# Reading a polar helical face: a binder against a LexA DNA-binding domain

Some protein surfaces offer a binder a broad greasy patch. This one mostly does not. The site is built largely from helices that display lysine, arginine, asparagine, glutamine and threonine, with only a little nonpolar surface between them. A binder has to give those polar groups partners, balance their positive charge, and still bury enough surface to hold on. The practical question at each position is which of those jobs the side chain is doing.

The target is the LexA repressor DNA-binding domain-containing protein from Pseudomonas; LexA proteins are best known for repressing the genes of the bacterial SOS response. The binder is a small helical protein of 85 residues.

Target sequence: MNPSPSHNKQAETLAAIRDFIAENGYSPSVAELAARFKINENAVQGRLLTLLRNGKIARTPGISRSIRITDP

Starting binder sequence: MSKDEVDNLIDDISAEIFAKASKNGGKISAEEAIEIIEKIMEKYVKDKSLAEAVLSKMAEAIENMTGPYEIADIVFDYVTAYLVN

Every structure and binding effect described here is a computed estimate, and only experiments could confirm it.

The binder meets the target with two helices. In the starting model, helix 1 runs past target residues Asn8, Lys9, Gln10, Asn42, Ala43 and Arg47, while helix 4 sits over target Leu49, Arg53 and Asn54. Each candidate below carries one edit to the incumbent, the best design so far.

## Helix 1 beside target Asn42

What does a negative charge do at the edge of the site? The edit is Ser22 to Asp, on binder helix 1. Ser22 makes only slight contact with target Asn42.

Prediction: the edit is predicted to improve binding, and the candidate becomes the incumbent. Asp22 still only grazes Asn42 in this model, and binder Asp4 loses its packing against target Asn8. The contacts therefore do not explain the gain.

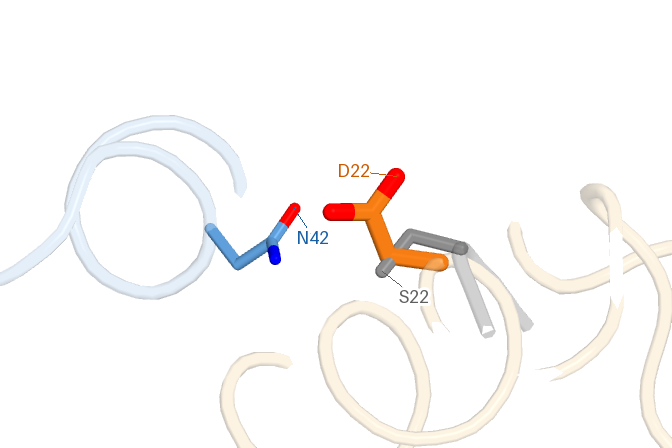
Ser22 to Asp beside target Asn42, with the old side chain in gray, the new one in orange and the target residue in blue. In every panel, a dashed line is a polar contact in that particular model; some don't hold up in repeat predictions, and the text doesn't count them.

## Helix 4 over target Arg53 and Leu49

Does a residue facing an arginine need a full charge? The edit is Asp73 to Asn, on binder helix 4. Asp73 forms a salt bridge with target Arg53.

Prediction: binding is predicted to strengthen, and this candidate is the new incumbent. Asn73 hydrogen-bonds to Arg53 through both its side chain and its backbone. Elsewhere, binder Ala19 now packs on target Asn42, and binder Tyr69 hydrogen-bonds to target Gln45. A likely reason is that Arg53 already has an acidic partner in binder Asp77, so a neutral amide is enough here.

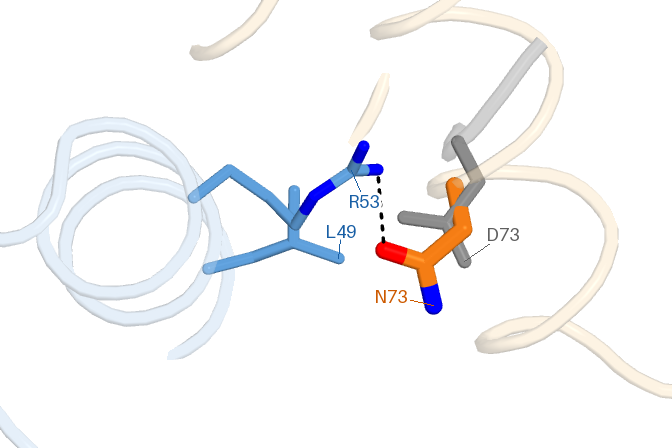
Asp73 to Asn, shown with target Leu49 and Arg53.

Can a polar chain stand in for an aromatic ring? The edit is Phe76 to Gln, a little further along helix 4. Phe76 packs against target Arg53 and Asn54.

Prediction: the edit is predicted to be highly damaging, and the incumbent stays. The model does not settle on a reliable placement, so no new contacts can be read from it. The likely cost is the ring's broad nonpolar surface, which glutamine does not replace.

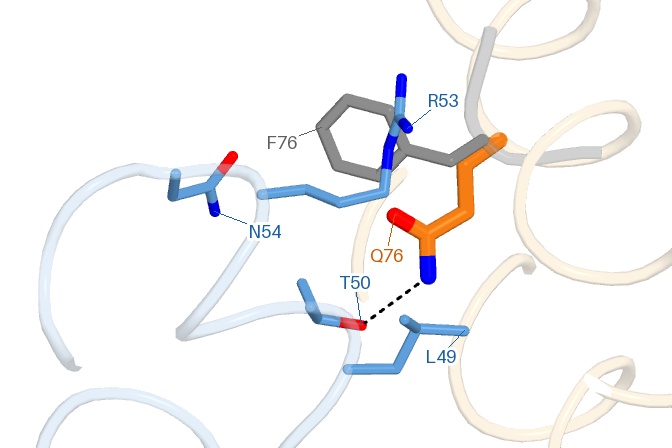
Phe76 to Gln, shown with target Leu49, Thr50, Arg53 and Asn54.

How much of a tyrosine is needed next to target Gln45? The edit is Tyr69 to Ala, also on helix 4. In the incumbent, Tyr69 hydrogen-bonds to Gln45.

Prediction: predicted affinity is lower, so the incumbent is kept. Ala69 only brushes target Leu49. Binder Asp7, Ser14 and Phe18 pick up packing on target Gln10, Gly46 and Leu49 respectively, but the hydrogen bond from binder Asp22 to target Asn42 disappears. Alanine removes both size and polarity, and either loss could contribute.

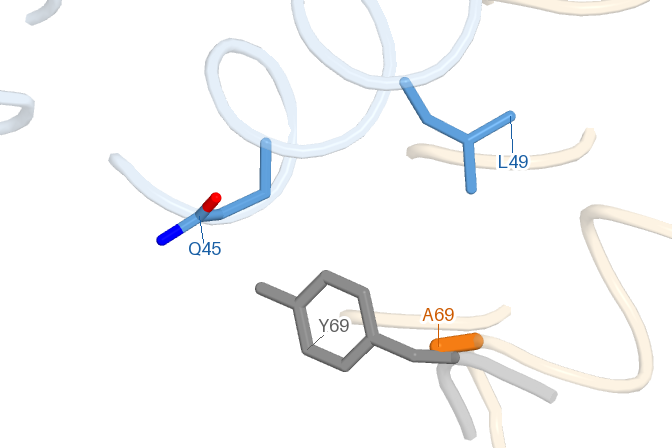
Tyr69 to Ala, shown with target Gln45 and Leu49.

## Helix 1 from target Asn54 to Gln45

Would a nonpolar chain serve near the start of helix 1? The edit is Lys3 to Leu. Lys3 hydrogen-bonds to target Asn54.

Prediction: the edit is predicted to weaken binding, and the incumbent remains in place. Leu3 finds no stable partner on the target. Binder Asp7 gains packing on target Gln10, while Ala19 loses its packing on Asn42 and Tyr69 its hydrogen bond to Gln45. The probable reason is simple: leucine's side chain cannot hydrogen-bond to Asn54.

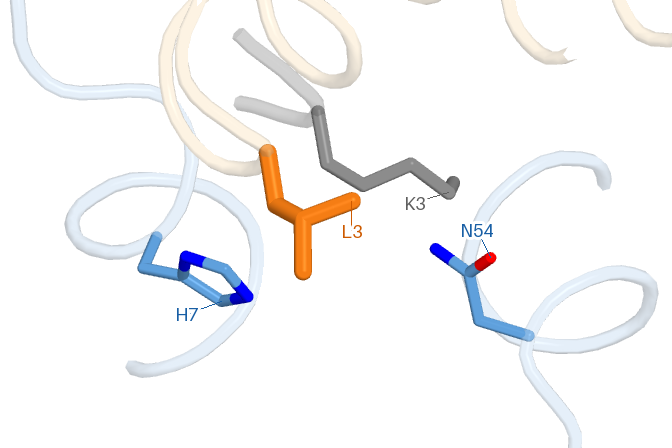
Lys3 to Leu, shown with target His7 and Asn54.

What happens when a small acid in the middle of helix 1 becomes a large aromatic? The edit is Asp11 to Tyr. Asp11 hydrogen-bonds to target Gln10 and Thr50 and packs on target Arg47.

Prediction: binding is predicted to be severely impaired, and the incumbent stands. The modelled pose is too uncertain to assign new contacts. Tyrosine is much larger than aspartate, so it may simply not fit where the small polar group sat.

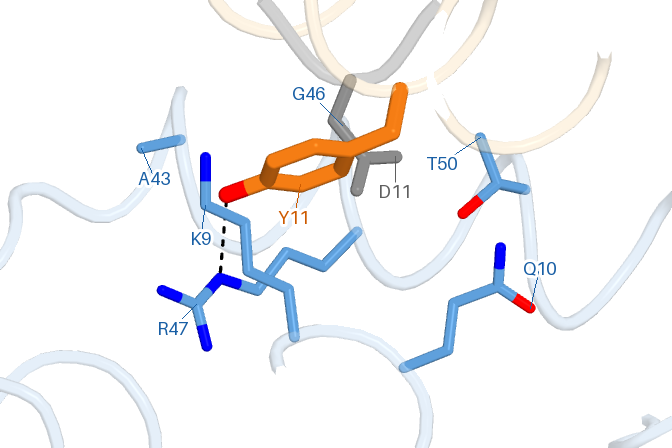
Asp11 to Tyr, shown with target Lys9, Gln10, Ala43, Gly46, Arg47 and Thr50.

Is any aromatic ring good enough at position 18? The edit is Phe18 to His, on helix 1. Phe18 packs across target Asn42, Gln45 and Gly46.

Prediction: predicted affinity is much lower, and the incumbent is unchanged. His18 still packs on Asn42 and Gln45 but no longer on Gly46. Histidine's ring is smaller and more polar than phenylalanine's, which probably makes it a poorer packing group.

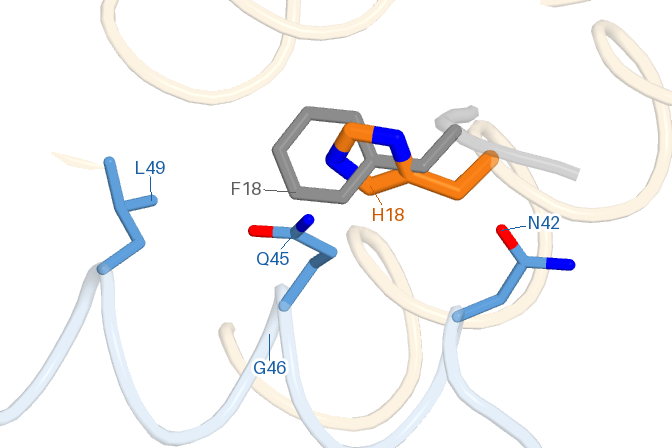
Phe18 to His, shown with target Asn42, Gln45, Gly46 and Leu49.

## Where the two helices flank target Gln45, Asn42 and Gly46

Does a short polar chain suit position 69? The edit is Tyr69 to Asn, on helix 4. Tyr69 again starts with its hydrogen bond to target Gln45.

Prediction: the edit is predicted to be tolerated, with essentially no change, so the incumbent is retained. Asn69 only skims target Leu49, and binder Asp7 gains packing on target Gln10. Like alanine, asparagine loses the bond to Gln45, so that bond alone cannot account for alanine's penalty. Keeping some polarity may be what helps asparagine.

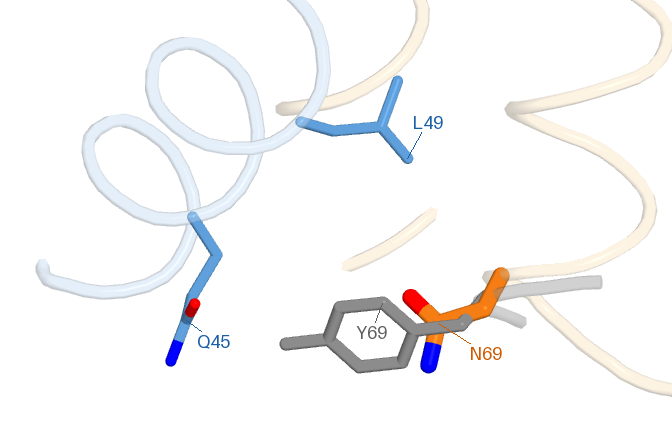
Tyr69 to Asn, shown with target Gln45 and Leu49.

Does one methyl group matter against target Asn42? The edit is Ala19 to Gly, on helix 1. Ala19 packs on Asn42.

Prediction: binding is predicted to stay about the same, and the incumbent is not replaced. Gly19 keeps a slight touch on Asn42. Binder Asp7 gains packing on target Gln10, while Tyr69 loses its hydrogen bond to Gln45. The methyl group is small, so its contribution is probably small too.

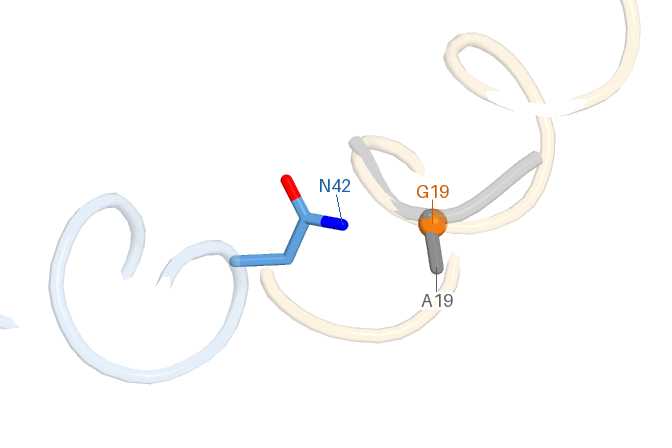
Ala19 to Gly, shown with target Asn42.

Can a charge be placed over target Gly46 and Leu49? The edit is Ser14 to Asp, on helix 1. Ser14 lies lightly against both residues.

Prediction: the edit is predicted to be strongly damaging, and the incumbent holds. No dependable pose emerges, so the new side chain's contacts remain unknown. A plausible reason is that a charged group is poorly matched to nonpolar Leu49.

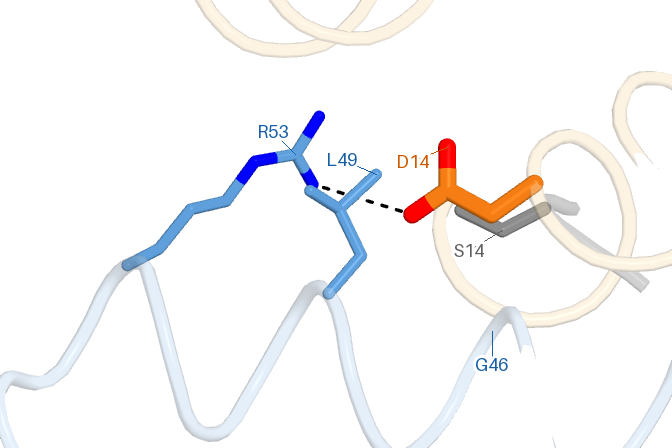
Ser14 to Asp, shown with target Gly46, Leu49 and Arg53.

Does position 11 need its charge, or only a small polar group? The edit is Asp11 to Ser. Asp11 hydrogen-bonds to target Gln10 and Thr50 and packs on Arg47.

Prediction: the edit is predicted to be advantageous, and the candidate takes over as the incumbent. Ser11 keeps all of those contacts, and its side chain adds a hydrogen bond to the backbone of target Gly46. Binder Asp7 packs on Gln10, and the side chain of binder Asn8 hydrogen-bonds to the backbones of target His7 and Lys9. Tyr69 loses its bond to Gln45. Gln10 and Thr50 are neutral, so a small uncharged polar group probably serves them well.

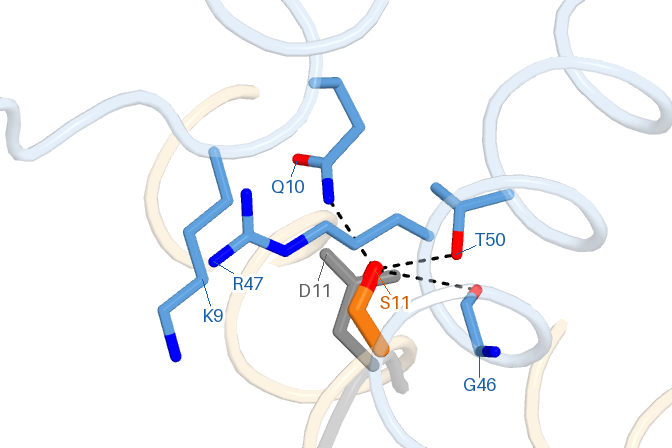
Asp11 to Ser, shown with target Lys9, Gln10, Gly46, Arg47 and Thr50.

## Target Arg53, Gly46 and Leu49 revisited

With serine now at position 11, is a charge at position 73 any more welcome? The edit is Asn73 to Asp, on helix 4. Asn73 hydrogen-bonds to target Arg53 through side chain and backbone.

Prediction: binding is predicted to weaken greatly, and the incumbent stays. Asp73 keeps the backbone hydrogen bond and regains the salt bridge with Arg53, so the listed contacts do not explain the loss. The result does agree with the earlier inference that Asp77 already meets this arginine's need for an acid.

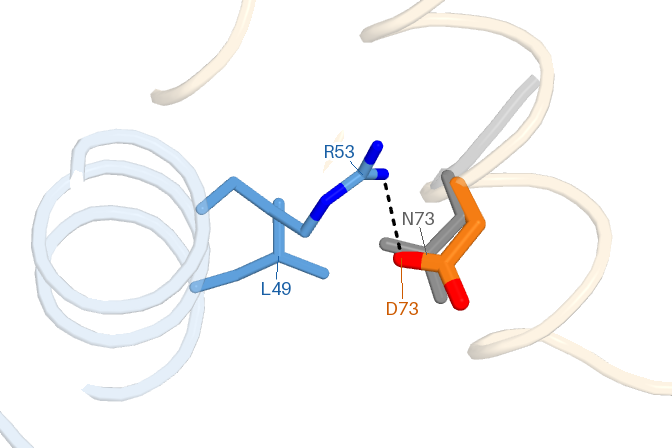
Asn73 to Asp, shown with target Leu49 and Arg53.

If phenylalanine's value at position 18 is its nonpolar character, will a branched aliphatic chain do? The edit is Phe18 to Ile. Phe18 packs on target Asn42, Gln45 and Gly46.

Prediction: the edit is predicted to impair binding badly, and the incumbent is kept. The model gives no trustworthy placement for this candidate. Isoleucine is nonpolar but smaller and not aromatic, so nonpolar character alone is probably not enough.

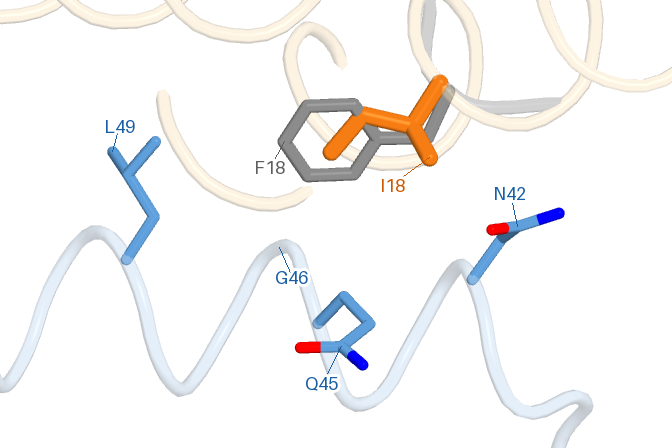
Phe18 to Ile, with the variant laid onto the earlier design's pose, beside target Asn42, Gln45, Gly46 and Leu49.

Is there a use for a slightly larger, more polar residue above target Leu49? The edit is Ala72 to Thr, on helix 4. Ala72 makes light contact with Leu49.

Prediction: predicted affinity is lower, and the incumbent remains. Thr72 touches Leu49 just as lightly, so the contacts do not account for the drop. Threonine's added hydroxyl may be a poor match for a nonpolar neighbor.

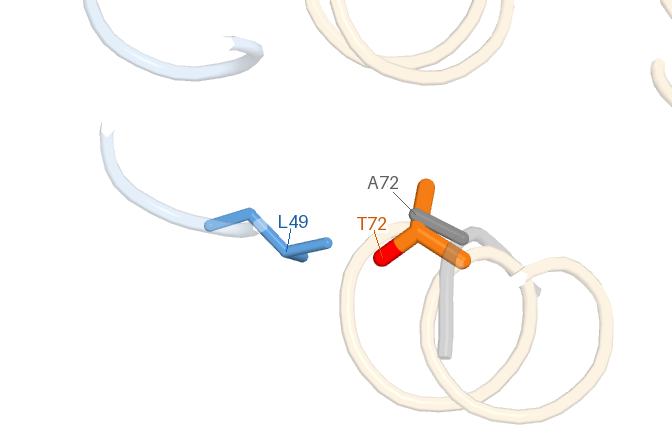
Ala72 to Thr, shown with target Leu49.

## Helix 1 against target Arg47 and Ala43

Can position 11 work through nonpolar packing instead? The edit is Ser11 to Leu. Ser11 hydrogen-bonds to target Gln10, Thr50 and the backbone of Gly46, and packs on Arg47.

Prediction: the edit is predicted to be severely damaging, and the incumbent is unchanged. Leu11 packs on target Lys9 instead. Binder Asp4 loses its hydrogen bond to target Asn8, and binder Asn8 loses its contacts with Lys9. Leucine's side chain cannot hydrogen-bond, which likely leaves the polar groups here unserved.

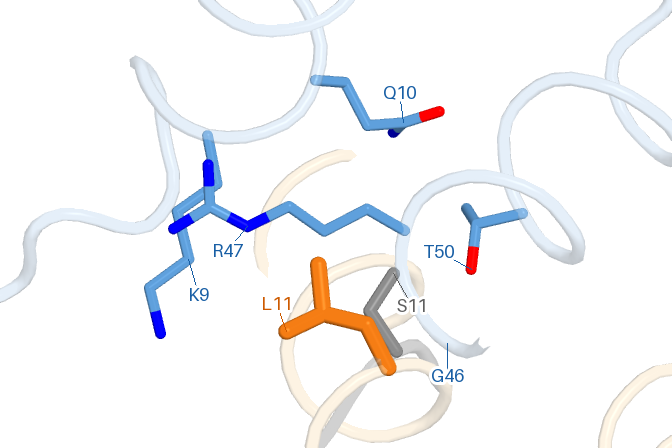
Ser11 to Leu, shown with target Lys9, Gln10, Gly46, Arg47 and Thr50.

What if the helix carries no side chain at all beside target Ala43? The edit is Ala15 to Gly. Ala15 packs on Ala43.

Prediction: the edit is predicted to improve binding, and the candidate becomes the incumbent. Gly15 makes only slight contact with target Asn42, Ala43 and Gly46. Less packing does not explain a gain; the smaller residue may relieve crowding, but the contacts do not show that.

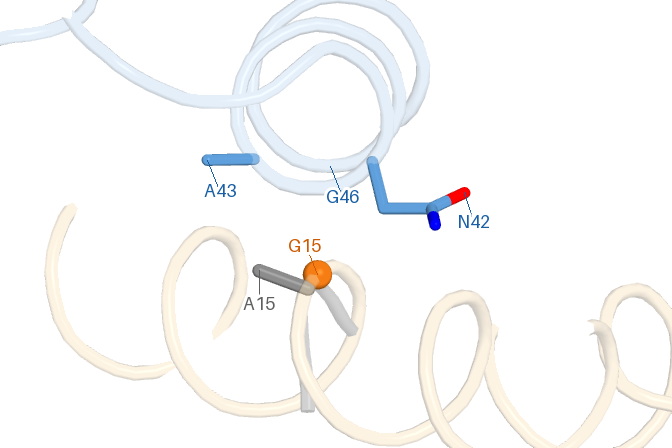
Ala15 to Gly, shown with target Asn42, Ala43 and Gly46.

## The final design and what this target wants

The overall best design is the last incumbent, which combines Ser22 to Asp, Asp73 to Asn, Asp11 to Ser and Ala15 to Gly. Its predicted affinity is much higher than that of the starting design.

Final binder sequence: MSKDEVDNLISDISGEIFAKADKNGGKISAEEAIEIIEKIMEKYVKDKSLAEAVLSKMAEAIENMTGPYEIANIVFDYVTAYLVN

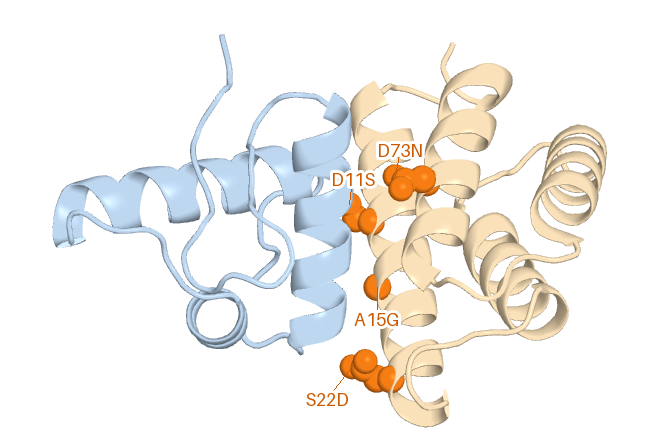
The whole final complex, with the target in pale blue, the binder in pale orange and the side chains that differ from the start as orange spheres.

The predictions favor a binder that anchors with aromatic rings and surrounds them with well-matched polar groups. Phenylalanine is the choice at positions 18 and 76. At 18, neither a more polar ring nor a smaller aliphatic chain substitutes for it; at 76, only glutamine is tried, and it fails badly in the predictions.

Position 11 calls for a small polar side chain facing target Gln10 and Thr50. Serine is preferred to aspartate, while tyrosine and leucine are best avoided. Position 3 favors lysine, which can reach target Asn54, over leucine.

Near target Arg53, asparagine at 73 alongside aspartate at 77 is the favored arrangement. Both tests at 73 point the same way, although 77 itself is never varied. The lesson is that adding a salt bridge does not guarantee stronger predicted binding.

Acid placement is local: aspartate is favored at 22 but strongly disfavored at 14, close to target Leu49. Small residues suit the tight stretches, with glycine favored at 15, alanine or glycine acceptable at 19, and alanine preferred to threonine at 72. Position 69 is more forgiving, accepting tyrosine or asparagine but not alanine without a penalty. The reasons at 22, 15 and 72 remain open, because the modelled contacts do not explain those results.